# Mutating a helical minibinder against an antitoxin SocA-like Panacea domain

The target was an antitoxin SocA-like Panacea domain-containing protein. Its site was largely helical, combining nonpolar and aromatic side chains with several charged ones. A 70-residue minibinder addressed it with two helices.

Target sequence: MVGNNLNLKPAKYDASSIAKYLLSLDPNREYFENKRAKNEITSATITTGNFRLNQMLYLIQILYYLKYERLLFNDKFYAWENGMVIYSVYTHFSSLYYNVNGKNIKNIEDGRIKTFISKCFNYLKTNSDRVLQEFAFTDPVWTSTWGRSSQPEVNFTDKENIGIYRQCCSR

Starting binder: MIAAILAFAIELLREVLREERRLDRRYRRRRRSGRDDREYRRERRRIERRRRELFKLVINAYGEALLRDV

A model of the two together, with the target as the first chain:
């Protein structure tokens, strides 16, 4: 029963629900832009809004866990070339952007969760893409995972991974 | 303001990453001896410790900005 994973309650939502809410906070898509640009650090061509959405989800999950000792969403991260991504959000960015399948994505009903996400969005959107990406690149979880063969999956509930974030934020 | 602290910490992290890349390039060009290997590993460990401390500072800055309010 006891292993490397913490025994956390499953989250109410999938990452797609959090992403849907985040996008609703940016209705004109001024932040989550559907345009391609060359990444300043890696030189890879990426979709700017997709990058921003995934880095924001990554930070929000960490911050939510640190505040509430609970998961905001159950989806796993992947340590990829340009940072952390959630596969389902990353691969379906266009559908999320245009809200094509929105009615099939569970809405967030919890006011406290909405307030938390809105607060994170309003602050994190003032951070440059470089800042967001370099945060990911300095994360020991990312650096120890990136470049592994096959799938560079990050299990957030793994004791070693959560332990890193808890040690960084002890007060 | 927390934003200023965060921007400063990220700039320091950028510099550490550049230092790491310079170290890797220098080692690869030299590639001469076991002493060079030992010095390289020592310096990489120093840089990695610095990165970890700066990452902690950045997470704490985000926490201060976002987690204190009621």
């Amino acid at each position: 029963m006891v292993g490397n994973n913490l025994n956390l309650k499953p989250a109410k939502y999938d990452a797609s629900s959090i992403a849907k809410y985040l996008l609703s906070l940016d209705p004109n898509r001024e932040y989550f832009e559907n345009k391609r640009a060359k990444n300043e650090i890696t030189s890879a061509t990426i979709t700017t809004g997709n990058f921003r959405l995934n880095q924001m989800l990554y930070l929000i999950q960490i911050l939510y866990y640190l505040k509430y000792e609970r998961l905001l969403f159950n989806d796993k991260f992947y340590a990829w070339e340009n940072g952390m991504v959630i596969y389902s959000v990353y691969t379906h960015f266009s559908s999320l952007y245009y809200n094509v399948n929105g009615k099939n994505i569970k809405n967030i009903e919890d006011g406290r969760i909405k307030t938390f996400i809105s607060k994170c969005f309003n602050y994190l959107k003032t951070n440059s893409d470089r800042v967001l990406q370099e945060f990911a690149f300095t994360d020991p979880v990312w650096t120890s995972t990136w470049g592994r063969s096959s799938q560079p999956e990050v299990n957030f509930t793994d004791k070693e991974n959560i332990g890193i974030y808890r040690q960084c934020c002890s007060r | 303001m927390i934003a200023a602290i965060l921007a400063f910490a990220i700039e320091l992290l950028r510099e550490v990453l550049r230092e790491e890349r310079r170290l890797d390039r220098r080692y690869r060009r030299r590639r001469r001896s076991g002493r060079d290997d030992r010095e390289y590993r020592r310096e990489r460990r120093r840089i990695e410790r610095r990165r970890r401390e700066l990452f902690k500072l950045v997470i704490n800055a985000y926490g201060e900005a976002l987690l204190r309010d009621v």

All structures and binding outcomes were computed, and none was measured. Each variant carried mutations in the binder and was compared with the parent, the best design up to that point.

## 1. F55L and K56S

Predicted affinity decreased with F55L and K56S, both in helix 2. Binder Phe55 had lain against the target's Phe135, Thr138, Asp139, Pro140, Tyr165 and Cys168, while Lys56 touched target Cys168. The variant could not be placed reliably, but smaller side chains may have left this patch underfilled.

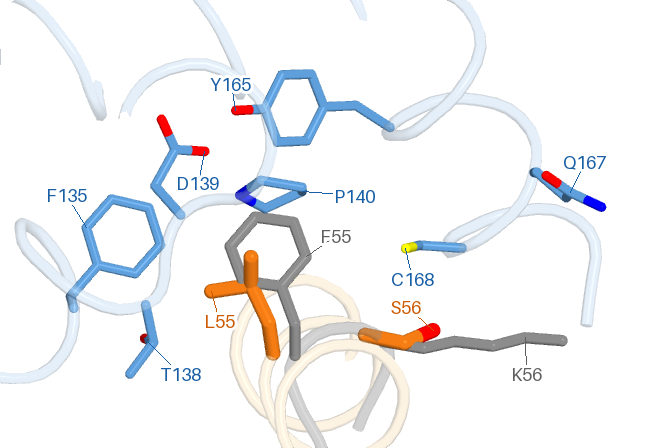
F55L and K56S near target Phe135, Pro140 and Cys168, with old side chains gray, new ones orange and target residues blue. In every panel, a dashed line is a polar contact in that particular model; the text counts only contacts that most of the models share.

## 2. L17A, V58I and Y62N

Combining L17A, V58I and Y62N lowered predicted affinity and left the binding mode uncertain. Binder Leu17 had touched target Glu134, and Val58 target Phe135. Tyr62 had packed against the target's Leu59, Tyr123, Leu124 and Phe135 and hydrogen-bonded to its Asn127. Losing that ring was a plausible cause, though not an isolated one.

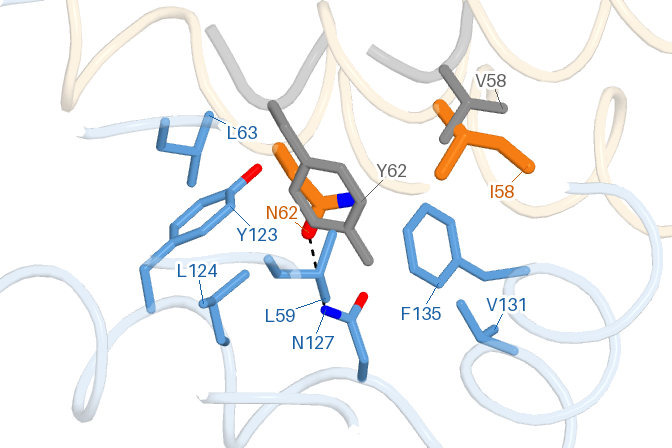
Y62N and V58I with target Leu59, Tyr123, Asn127 and Phe135.

## 3. R51K, F55W and L67F

With R51K, F55W and L67F, predicted affinity increased greatly, and the variant became the parent. Binder Trp55 kept the phenylalanine's contacts and also reached target Ile62, suggesting that the larger ring filled the patch better. Lys51 preserved the hydrogen bond to the target's Phe137 backbone and added packing on its Thr138. Phe67 stayed against target Lys67 and Phe116, although without the leucine's backbone hydrogen bond. Binder Leu17 also gained target Phe137 and Thr138. No mutation could be credited alone.

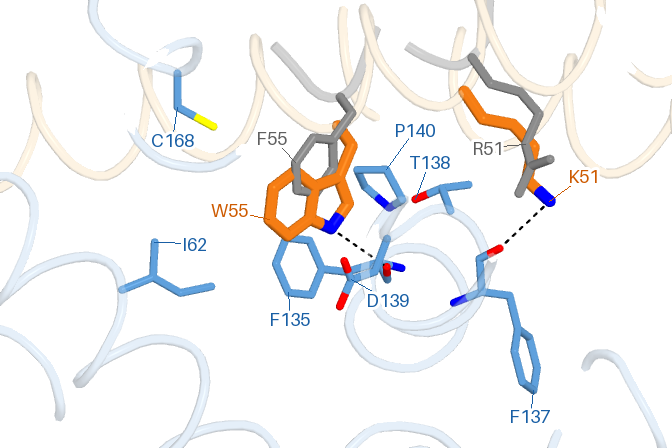
F55W and R51K with target Ile62, Phe135, Phe137 and Thr138.

## 4. I59V and N60S

I59V and N60S increased predicted affinity and were carried forward. Binder Val59 touched target Phe135 and Cys168, whereas the parent's isoleucine touched only Phe135. Ser60, like the asparagine, merely grazed target Cys168. Smaller side chains may have let helix 2 settle more closely.

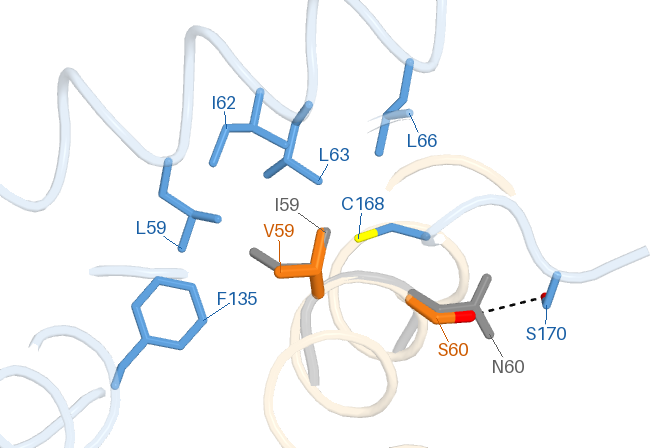
I59V and N60S with target Phe135, Cys168 and Ser170.

## 5. K51L, R52Y and L66E

A large decrease in predicted affinity followed K51L, R52Y and L66E, with no dependable model of the complex. Binder Leu66 had rested on target Lys119, Cys120 and Tyr123, where a partly buried carboxylate would probably be costly. Leucine also could not reproduce a side-chain hydrogen bond from binder Lys51, and tyrosine replaced the arginine lying on target Pro140.

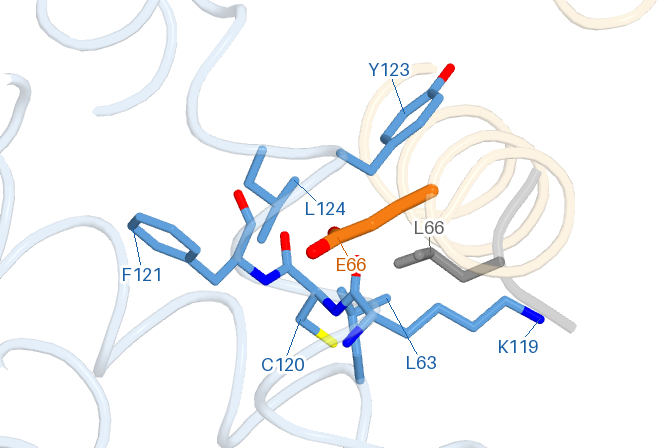
L66E, laid onto the parent's pose, with target Lys119, Cys120 and Tyr123.

## 6. W55E and F67L

Predicted affinity fell sharply with W55E and F67L, and the binder's position became unclear. Leucine had already been accommodated at binder position 67, so W55E was the likelier cause. It exchanged a broad ring for a negative charge beside the target's Phe135 and Asp139.

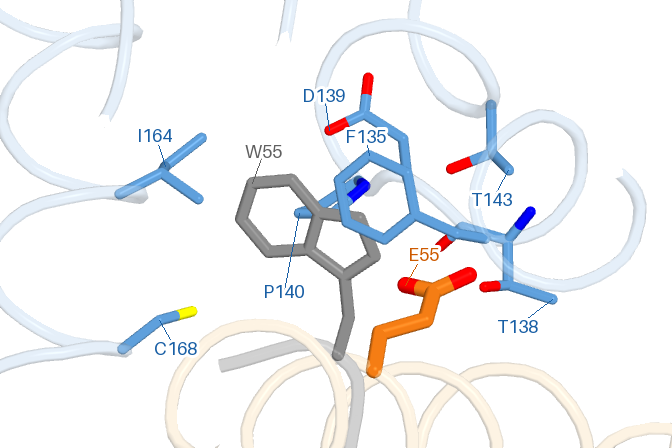
W55E with target Phe135, Asp139 and Pro140.

## 7. L17W and V59F

L17W and V59F decreased predicted affinity substantially. Binder Leu17 had fitted against target Glu134, Phe137 and Thr138, and Val59 against target Phe135 and Cys168. No credible arrangement emerged, perhaps because either ring crowded an already close interface.

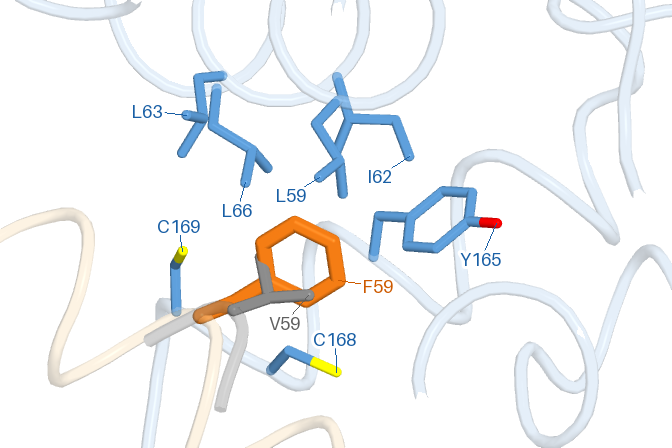
V59F with target Leu59, Ile62 and Cys168.

## 8. Y62K, E64M and A65G

The variant carrying Y62K, E64M and A65G showed a steep decrease in predicted affinity and no trustworthy pose. Lysine probably suited the target's Leu59, Leu63 and Leu124 poorly compared with tyrosine. Methionine could not replace binder Glu64's hydrogen bond to target Ser170, while glycine removed a methyl group from against target Tyr123 and may have loosened the helix.

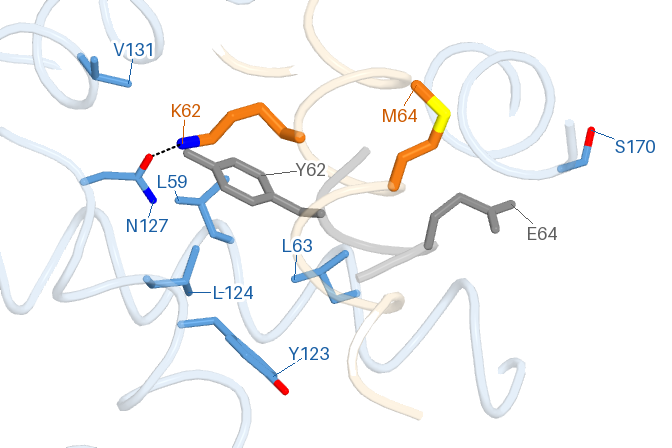
Y62K and E64M with target Leu59, Tyr123, Asn127 and Ser170.

## 9. L13Y, R52D and F67P

After L13Y, R52D and F67P, predicted affinity was far lower and the complex ill-defined. Proline removed the ring lying on target Leu63, Lys67 and Phe116, and could have distorted the end of helix 2. The other mutations altered side chains facing target Thr138 and Pro140, so the cause remained ambiguous.

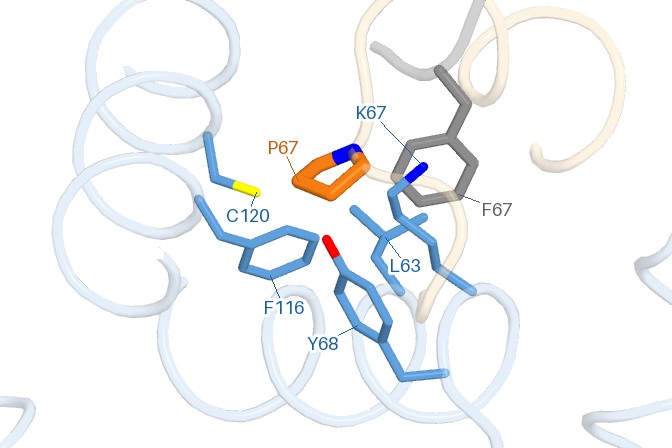
F67P, laid onto the parent's pose, with target Leu63, Lys67 and Phe116.

## 10. L13R, L17A and Y62K

Together, L13R, L17A and Y62K greatly decreased predicted affinity. Although no reliable structure resulted, the mutations plausibly weakened packing on both helices. Helix 1 lost the leucines around target Thr138, and helix 2 again presented a charge to the target's Leu59 and Leu124.

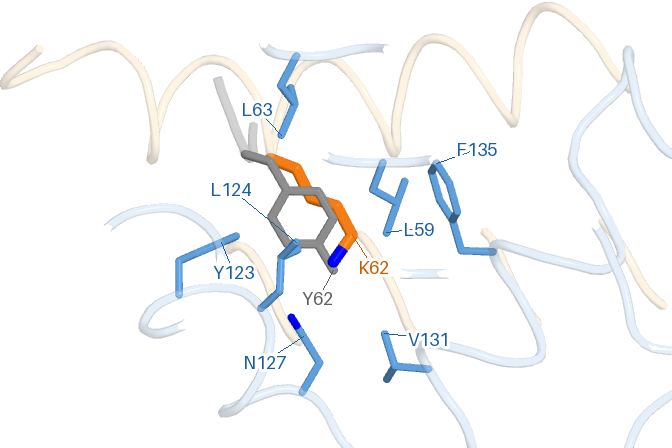
Y62K with target Leu59, Tyr123 and Leu124.

## 11. L13M and K56I

Predicted affinity rose with L13M and K56I, making this variant the parent. Binder Met13 retained target Thr138 and extended to Phe135. Ile56 packed on target Gln167 and Cys168 as the lysine had, but lost the hydrogen bond to Gln167. Better nonpolar packing may have outweighed that loss.

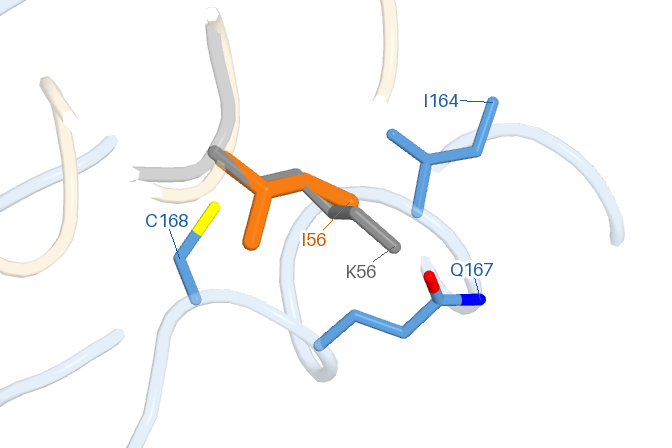
K56I with target Ile164, Gln167 and Cys168.

## 12. R14E and Y62S

R14E and Y62S brought a large decrease in predicted affinity, leaving the pose unresolved. Binder Arg14 had formed a salt bridge with target Glu134, despite lying near target Arg130. Glutamate would have turned that attraction into repulsion, and serine was presumably too short to replace the tyrosine's packing or reach target Asn127.

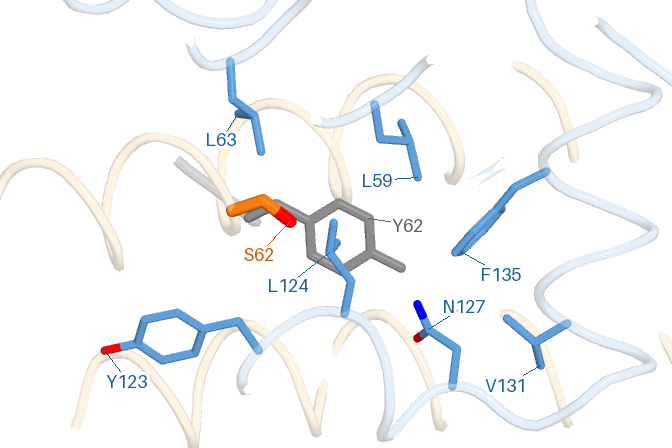
Y62S with target Leu59, Tyr123 and Asn127.

## 13. M13I and E48D

Predicted affinity was essentially unchanged by M13I and E48D, so the parent stood. Binder Ile13 kept target Thr138 and exchanged Phe135 for Glu134. The shorter Asp48 only brushed target Thr143, and binder Leu17 lost target Thr138. These shifts appeared tolerable.

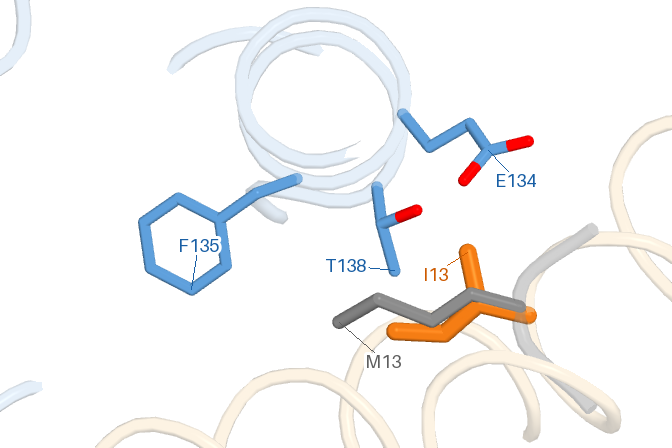
M13I with target Glu134, Phe135 and Thr138.

## 14. R25E, E48D and D69N

R25E, E48D and D69N left predicted affinity about level and were not retained. Binder positions 25 and 69 had no persistent target contact before or after, which probably explained their tolerance of altered charge. Asp48 again drew back from target Thr143, while binder Trp55 gained a hydrogen bond to the target's Phe135 backbone.

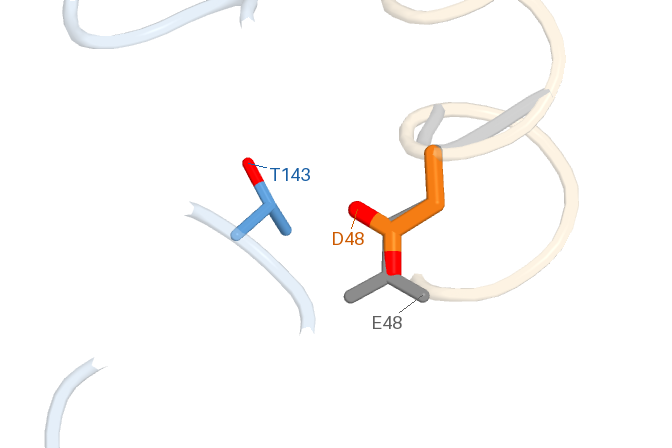
E48D with target Thr143.

## 15. W55Y and L66A

With W55Y and L66A, predicted affinity decreased markedly. Binder Tyr55 held target Thr138, Asp139 and Pro140 but lost Ile62, Phe135, Tyr165 and Cys168. Ala66 made no lasting contact where leucine had covered target Lys119, Cys120 and Tyr123. New packing by binder Lys51 and Tyr62 apparently could not compensate.

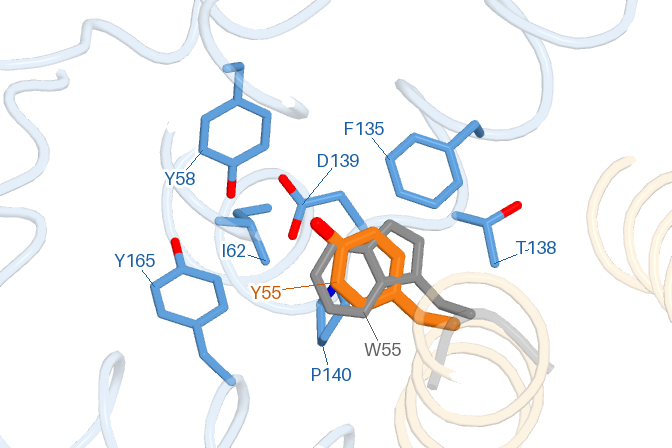
W55Y with target Ile62, Phe135, Pro140 and Tyr165.

## The resulting design and what the target favored

Variant 11 was the best overall, with a confidently modelled interface and far higher predicted affinity than the start. It carried L13M, R51K, F55W, K56I, I59V, N60S and L67F.

Final binder: MIAAILAFAIELMREVLREERRLDRRYRRRRRSGRDDREYRRERRRIERRKRELWILVVSAYGEALFRDV

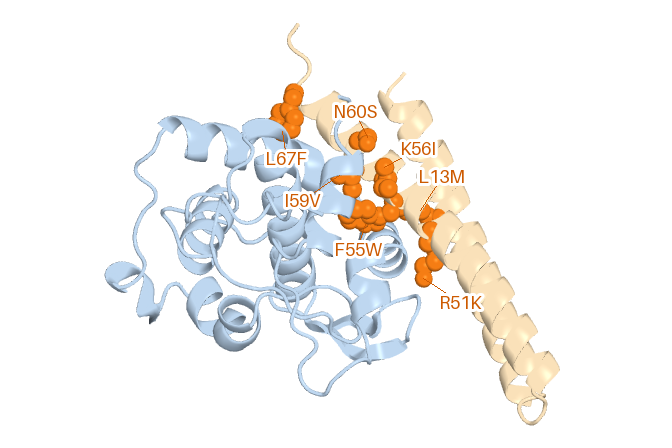
The final complex, with the target pale blue, the binder pale orange and mutated side chains as orange spheres.

Because mutations were always combined, individual preferences remained inferences. The predictions favored three main anchors on the binder's helix 2: tryptophan at 55 against target Ile62, Phe135 and Pro140; tyrosine at 62 against target Leu59, Tyr123, Leu124 and Asn127; and leucine at 66 against target Cys120 and Tyr123. Around them, they favored binder Lys51 for hydrogen bonding, Ile56, compact Val59 and Ser60 near target Cys168, and Phe67 beside target Phe116. On helix 1, they favored medium nonpolar side chains at 13 and 17, with Arg14 facing target Glu134. They disfavored variants that shrank or charged the anchors, placed bulky rings at 13, 17 or 59, or introduced glycine or proline late in helix 2.